# Fitting a nanobody to a charged, helical site on a DUF86 protein

How does a binder cover a surface where opposite charges sit side by side and oily side chains lie next to acidic ones? Burying a polar group means stripping away its water, a cost that the binder has to repay with suitable partners. This is the problem posed by a mostly helical site on our target, a bacterial DUF86 domain-containing protein.

Target sequence: MRKDDLVRLRHMLDAAREAIGFVQCKRREDLDRDRLLVLGLVKAVEIIGEAAYQTSEEMRRQVPEIPWEDIIGMRHRLVHAYFDINLDILWNTIQEDLPPLVSTLERVLRKEQDH

Starting nanobody (VHH) sequence: QVQLQESGGGLVQPGGSLRLSCAASGFEVYTSEMSWVRQAPGKGLEVVSDIQPHSGSTYYADSVRGRFTISRDNAKNTLYLQMNSLKPEDTAVYYCAKISLSLWVPRKVYRGPGTQVTVSS

Predicted complex (target, then binder):
């Protein structure tokens, strides 16, 4: 286990947790009226994508339940998409994809700490 | 977590009507693409009707167009299928489905356990 891979996984976990927290007690409609919230969510997802991009292929093969290619690929779309981002898609990403990612990252990082 | 529960199925005579309901939790029906899908005995899955998020633009399979109506009640977070002029070939298990698009998983489908509709004399 490479030290820099563990740092990347921790960055992904922290950003995912933060995005989940930002939407706590919010509704999808709040994105229509809260530009700061949207920018915070976009930045959190961008951090996840960048950290995933920098994770080694060896680590990616060890955790195949994470959709690495999809996470990395969406990074390119975000760079273009600030004014074009579909808020339903952003919301669905936070609500549906981040919690399983957090669970997986917590398991992997706990296992590395125990060794 | 996404949960879907269908209800309103049963036995009905040809020409009759039924209204199916799908209670949703863990997400907002208004912001999701929702579908009704059916599986007749010994057949594959057929998309019966679909409603788009927000605009509510609808789709109907040719076999049901003019007889079935998809709708939603955003306050109750519930999807409906009004089925009129039922025919024996409409006999199937009917499933409510949520179709989700996200940045990472471009297409994910959630569905409920289904409700049986039987059209018979």
């Amino acid at each position: 286990m490479r030290k820099d891979d563990l740092v990347r996984l921790r960055h992904m976990l922290d950003a995912a947790r933060e995005a989940i927290g930002f939407v706590q007690c919010k509704r999808r409609e709040d994105l229509d009226r809260d530009r700061l919230l949207v920018l915070g969510l976009v930045k959190a997802v961008e951090i996840i994508g960048e950290a995933a991009y920098q994770t080694s292929e060896e680590m990616r093969r060890q955790v195949p339940e994470i959709p690495w290619e999809d996470i990395i690929g969406m990074r390119h779309r975000l760079v273009h998409a600030y004014f074009d981002i579909n808020l339903d898609i952003l919301w669905n990403t936070i609500q549906e994809d981040l919690p399983p990612l957090v669970s997986t990252l917590e398991r992997v990082l706990r296992k590395e700490q125990d060794h | 977590q996404v949960q879907l529960q269908e209800s309103g199925g049963g036995l009905v005579q040809p020409g009759g009507s039924l209204r199916l309901s799908c209670a949703a939790s863990g997400f907002e029906v208004y912001t999701s693409e929702m579908s009704w899908v059916r599986q007749a005995p010994g057949k594959g899955l057929e998309v019966v009707s679909d409603i788009q998020p927000h605009s509510g633009s609808t789709y109907y399979a040719d076999s049901v167009r003019g007889r079935f109506t998809i709708s939603r009640d955003n306050a109750k977070n519930t999807l409906y299928l009004q089925m009129n002029s039922l025919k024996p070939e409409d006999t199937a298990v009917y499933y409510c489905a949520k179709i989700s698009l996200s940045l990472w998983v471009p297409r994910k489908v959630y569905r409920g356990p289904g409700t049986q509709v039987t059209v018979s004399s």

Every structure and outcome here reflects a computational prediction of the interface, and none comes from a laboratory measurement. Residues are numbered sequentially along each chain, without an antibody numbering scheme. All substitutions are in the binder, and each mutant is compared with the baseline, the best design up to that point.

## CDR1 and the contacts around target E96 and D97

We begin with E to Q at position 28 in CDR1. The glutamate forms a salt bridge with target R27 and a hydrogen bond to the backbone of target R28. The mutant is predicted to bind worse. It cannot be placed reliably on the target, but since glutamine keeps roughly the same shape, the missing charge is the likely cause.

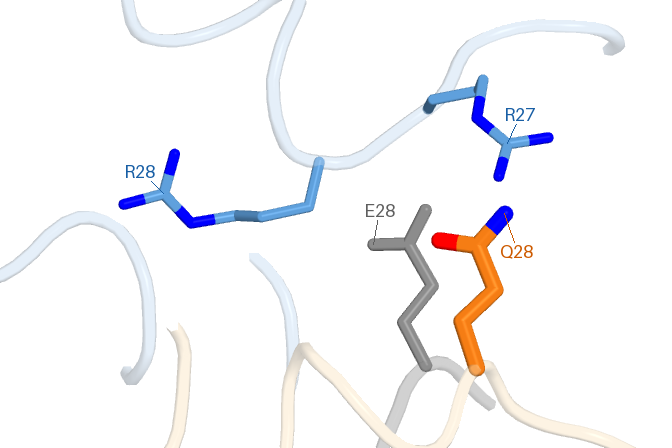
E to Q at position 28, with the old side chain in gray, the new one in orange, and target R27 and R28 in blue. Throughout, dashed lines are the polar contacts of just the one model drawn; the text follows the consensus of the predictions, so the two can differ.

Next is K to R at position 108 in CDR3, where lysine pairs with target D97. The change is predicted to enhance affinity, and it enters the baseline. Arginine forms salt bridges with target E96 as well as D97, probably because its broad guanidinium group can span neighboring carboxylates.

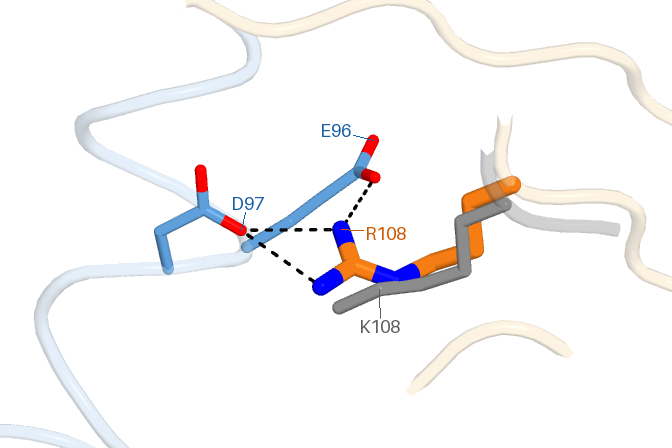
K to R at position 108, with target E96 and D97.

S to D at position 100 replaces a CDR3 serine that now hydrogen-bonds to target N92 and E96. Predicted binding moves sharply downward. No dependable structure emerges, though a carboxylate placed beside target E96 would plausibly be repelled.

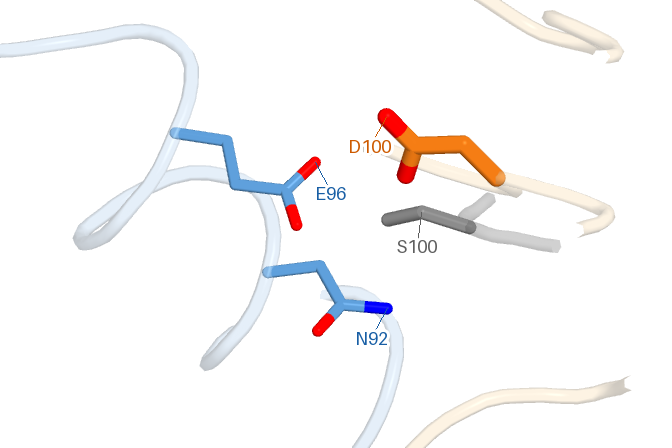
S to D at position 100, with target N92 and E96.

Y to K at position 110 alters a CDR3 tyrosine that lies against target E96 and hydrogen-bonds to it. The prediction is that this is probably a worse binder. Despite its complementary charge, lysine finds no lasting partner. Binder S100 also loses target N92, and binder W104 loses target I48 and T93, suggesting that the tyrosine helps seat the whole loop.

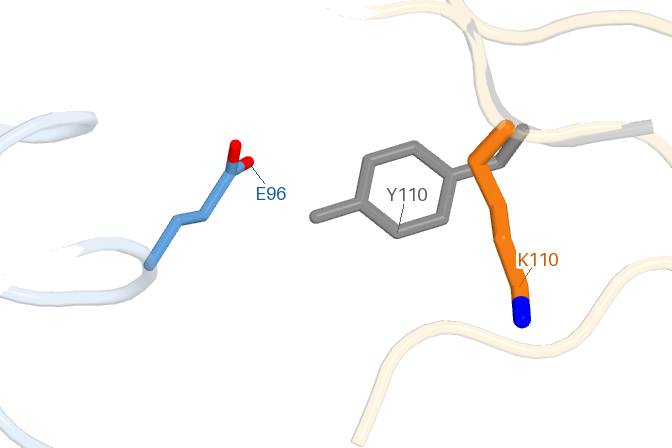
Y to K at position 110, with target E96.

Back in CDR1, consider E to Y at position 28. The glutamate pairs with target R27 but also sits near the like charge of target E29. This mutant is expected to bind less well. Tyrosine only grazes R27, so the salt bridge appears to be worth more than any relief from repulsion.

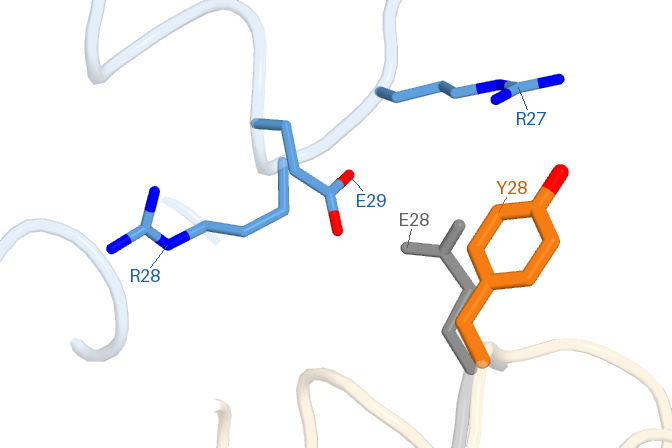
E to Y at position 28, with target R27, R28 and E29.

## The middle of CDR3 and the charged edges

S to Y at position 102 changes a serine that rests against target N92 and T93 and hydrogen-bonds to target D97. The computed effect is a large reduction in affinity. The mutant's position on the target is uncertain; a reasonable inference is that the ring cannot fit so close to the helix.

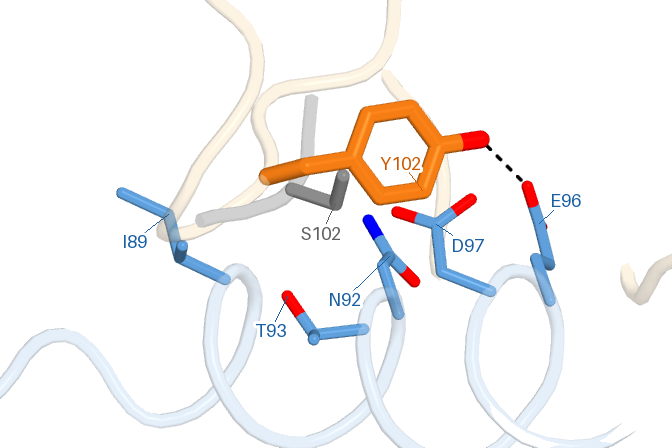
S to Y at position 102, with target residues including N92, T93 and D97.

V to G at position 105 removes a CDR3 side chain that only brushes target D97. Predicted binding shows no clear shift, and the baseline keeps valine. The glycine backbone hydrogen-bonds to D97, while binder W104 loses contact with target L101. The gain and loss may offset each other.

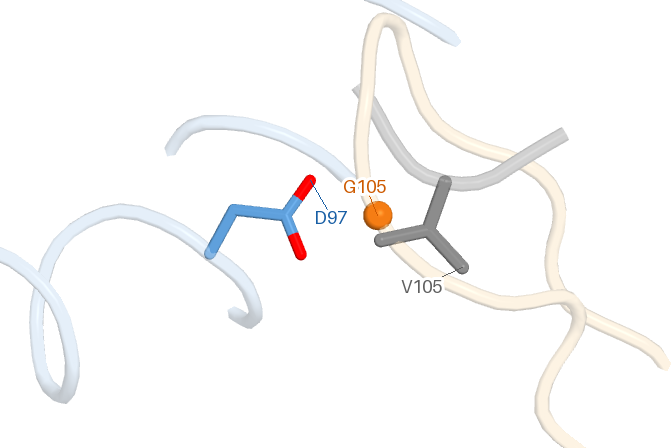
V to G at position 105, with target D97.

T to E at position 31 replaces a CDR1 threonine lying against target R28. The modelled result is probably a weaker binder. Glutamate still touches that arginine but forms no salt bridge, and it lands near target E29. This repulsion may explain the loss, even though binder E28 is no longer close to E29.

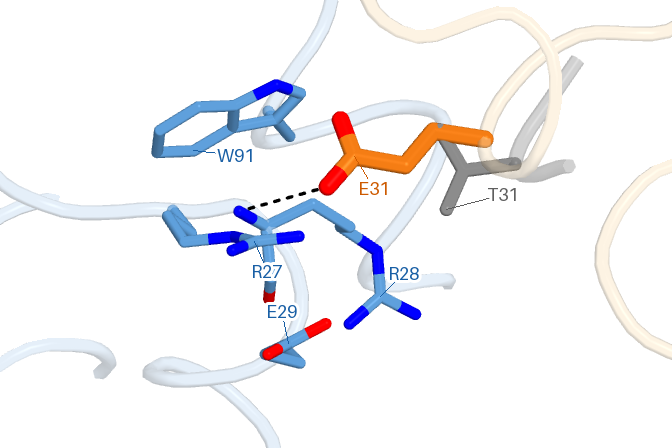
T to E at position 31, with target R27, R28, E29 and W91.

V to P at position 105 revisits the valine at the fringe of target D97. The mutant is predicted to bind worse. Proline settles against D97, so the contacts do not explain the result. Its ring may restrict the loop in a way that valine and glycine do not.

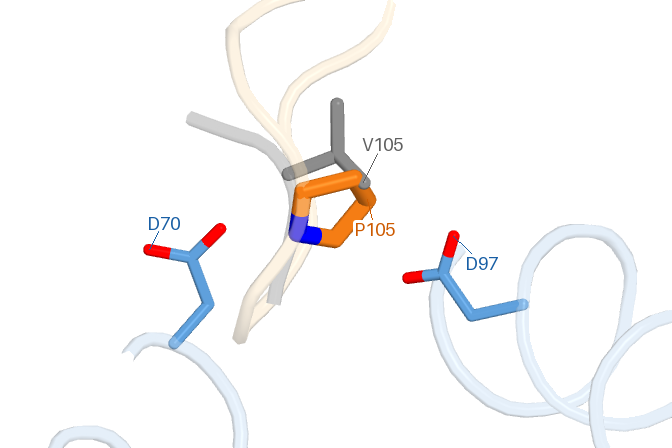
V to P at position 105, with target D70 and D97.

R to L at position 108 puts a hydrocarbon in place of the arginine bridging target E96 and D97. This is predicted to reduce affinity greatly. The complex has no trustworthy arrangement, consistent with leucine leaving those acids without a countercharge at this position.

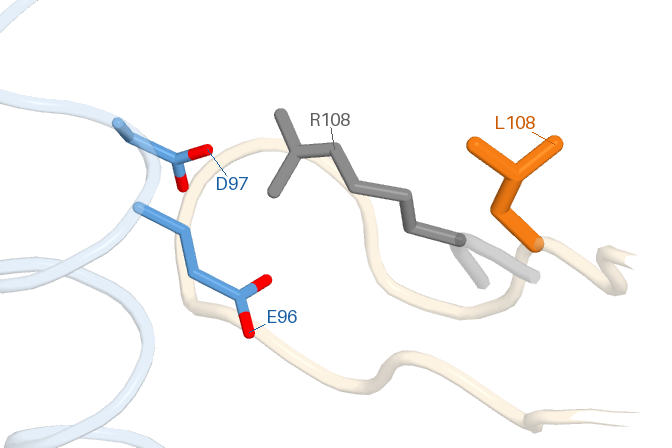
R to L at position 108, with target E96 and D97.

L to E at position 101 changes a CDR3 leucine that leans on target I89 while its backbone hydrogen-bonds to target N92. Predicted binding moves upward, and the substitution joins R108 in the baseline. Glutamate keeps the same contacts, and binder S100 loses its bond to N92, so the contacts offer no explanation. Perhaps the side chain's carbon stem suffices for I89 while its charged tip stays in water.

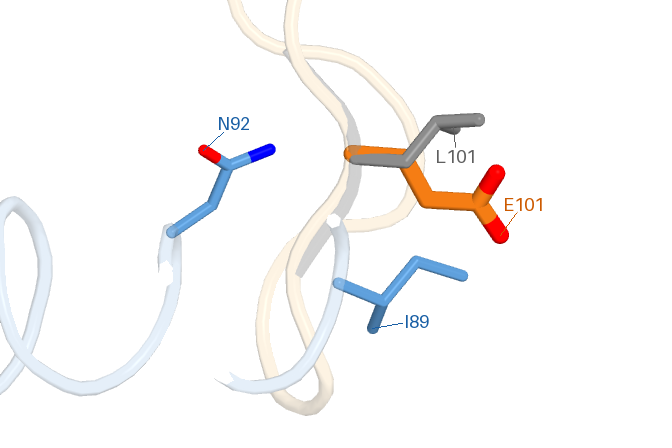
L to E at position 101, with target I89 and N92.

S to T at position 102 adds a methyl group to the serine beside target N92, T93 and D97. The prediction suggests a neutral change, and serine stays. Threonine preserves the contacts, including the hydrogen bond to D97, and also presses against that aspartate. The position apparently accepts a small hydroxyl-bearing residue far more readily than a ring.

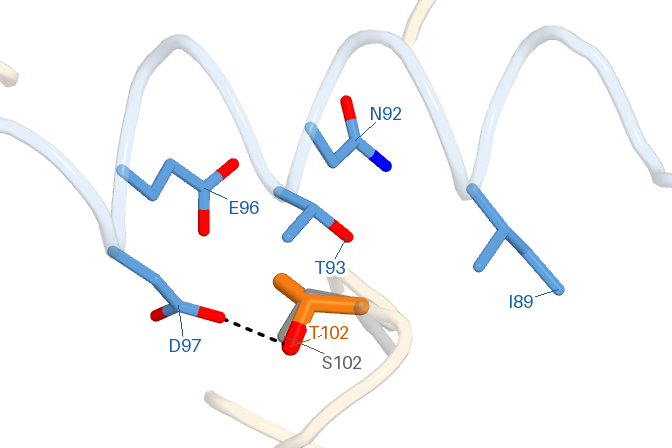
S to T at position 102, with target residues including N92, T93 and D97.

T to Y at position 31 places an aromatic ring where threonine touches target R28. The mutant is predicted to bind better, so Y31 is carried forward with E101 and R108. Tyrosine lies against target R28 and E29, binder S100 regains target N92, and binder E28 is no longer near E29. The ring likely covers more of this edge without the charge conflict that glutamate brings.

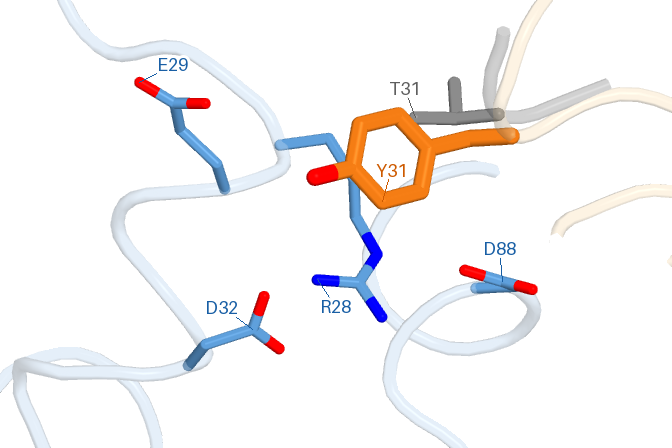
T to Y at position 31, with target R28, E29, D32 and D88.

## The flanks of CDR3

Y to P at position 110 replaces the tyrosine that covers and hydrogen-bonds to target E96. Computed affinity is much reduced. Proline makes no persistent contact, and binder S100 loses target N92, although binder V2 now touches E96 and the binder L103 backbone bonds to target R77. As with lysine, losing the tyrosine's contacts probably hurts, and proline may also distort the backbone.

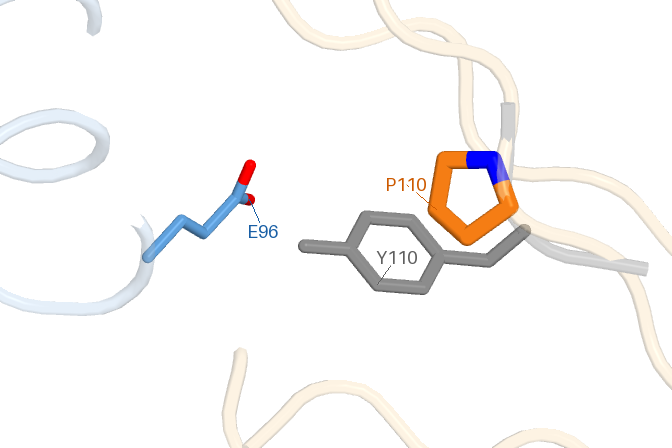
Y to P at position 110, with target E96.

S to F at position 100 exchanges the serine bonded to target N92 and E96 for a large nonpolar residue. Predicted binding falls steeply. Phenylalanine touches the same residues without hydrogen bonds, and binder K98 loses its salt bridge to E96. In CDR2, binder H54 leaves target D88 for target E29, while binder P53 meets D88. Taken with the aspartate result, this suggests a need for a small, uncharged hydrogen-bond donor.

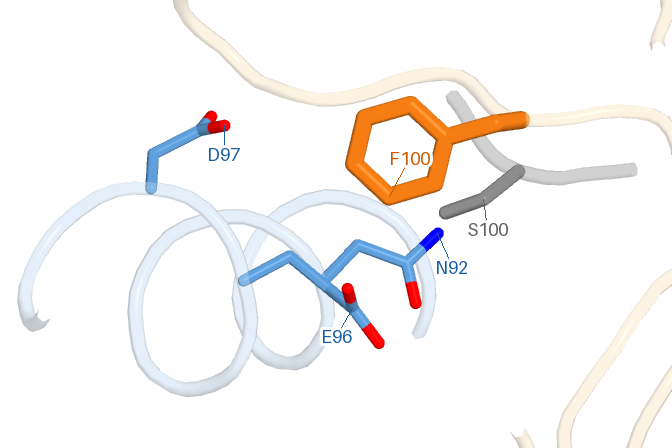
S to F at position 100, with target N92, E96 and D97.

R to S at position 108 substitutes a short polar residue for the arginine paired with target E96 and D97. The prediction points to a far worse binder. Serine has no stable partner, binder S100 loses target N92, and binder H54 shifts from target D88 to target R28 and E29. A backbone bond from binder L103 to target R77 does not compensate. As with leucine, the loss of a long, positive side chain is the likely cause.

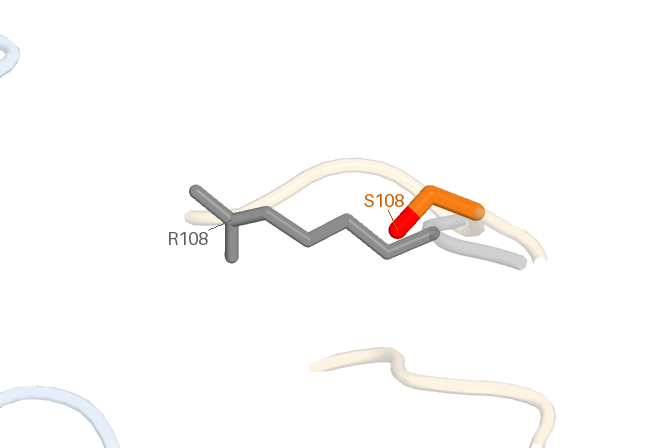
R to S at position 108, with the old binder laid onto the new pose and no target residue close enough to draw.

## The basic edge, the hydrophobic patch and CDR2

E to Y at position 28 now appears on the baseline carrying Y31, E101 and R108. Here glutamate lies along target R27, forms a salt bridge with it, and bonds to the backbone of target R28. The mutant is predicted to bind worse. Tyrosine rests against R27 but makes neither polar interaction, which again suggests that the carboxylate matters.

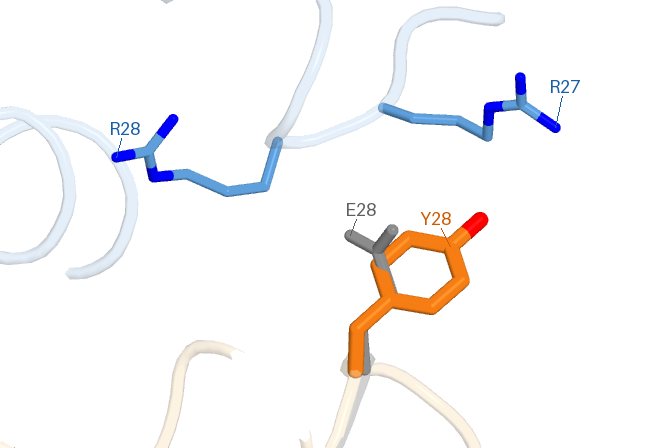
E to Y at position 28, with target R27 and R28.

W to F at position 104 shrinks the CDR3 ring nestled among target I48, D70, I71, M74, T93, D97, L98 and L101. The change is computed to be roughly affinity-neutral, and tryptophan remains. Phenylalanine gives up target I48, D70 and L101, keeps the rest, and gains a backbone hydrogen bond to D97. A smaller aromatic seems able to cover the core of this patch.

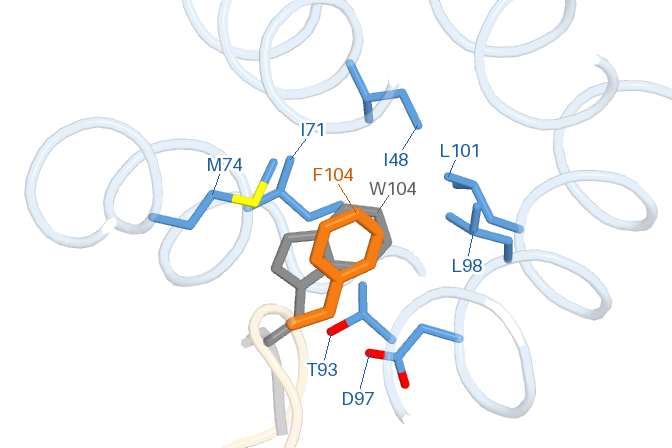
W to F at position 104, with target I48, I71, M74, T93, D97, L98 and L101.

P to Y at position 53 changes a CDR2 proline that has no consistent contact with the target. The modelled mutant is probably a poorer binder. Tyrosine reaches target D88, but binder H54 no longer packs there, and binder S100 loses target N92. The new contact may come at the expense of existing ones.

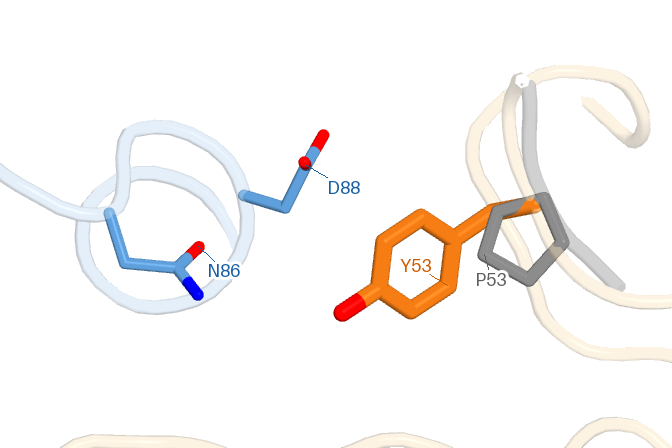
P to Y at position 53, with target N86 and D88.

## The interface as a whole

The best design of the series combines T to Y at position 31, L to E at position 101 and K to R at position 108. It is predicted to bind far better than the start, and its interface is modelled with confidence.

Final sequence: QVQLQESGGGLVQPGGSLRLSCAASGFEVYYSEMSWVRQAPGKGLEVVSDIQPHSGSTYYADSVRGRFTISRDNAKNTLYLQMNSLKPEDTAVYYCAKISESLWVPRRVYRGPGTQVTVSS

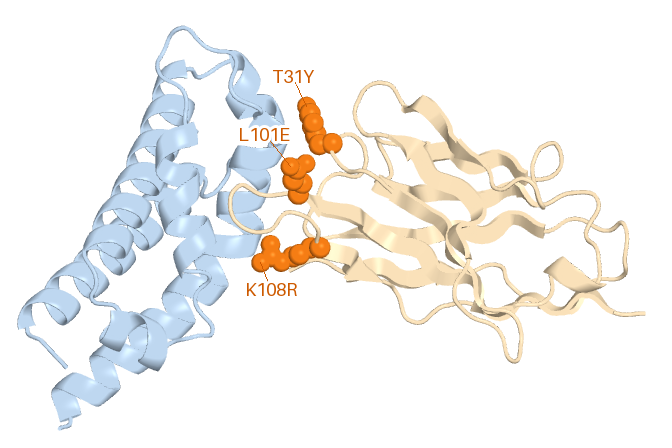
The whole final complex, with the target in pale blue, the binder in pale orange, and side chains that differ from the start as orange spheres.

The predictions favor a CDR3 that meets target E96 and D97 with well-placed charges and hydrogen bonds: arginine at binder position 108, tyrosine at 110, serine at 100, and serine or threonine at 102. Tryptophan or phenylalanine at 104 covers the hydrophobic patch, and glutamate is preferred to leucine at 101, for unclear reasons. In CDR1, they favor glutamate at 28 for target R27, and tyrosine at 31 across target R28 and E29. Binder K98 and H54 contact target E96 and D88 respectively, though no mutant tests them directly.

The predictions argue most strongly against removing the positive charge at binder position 108, putting large rings at 100 or 102, adding an acid at 100, or placing proline at 110. They also disfavor neutral replacements at 28, glutamate at 31, tyrosine at 53, proline at 105 and lysine at 110. At this site, a matching charge or an extra contact is expected to help mainly when it leaves the surrounding interactions in place.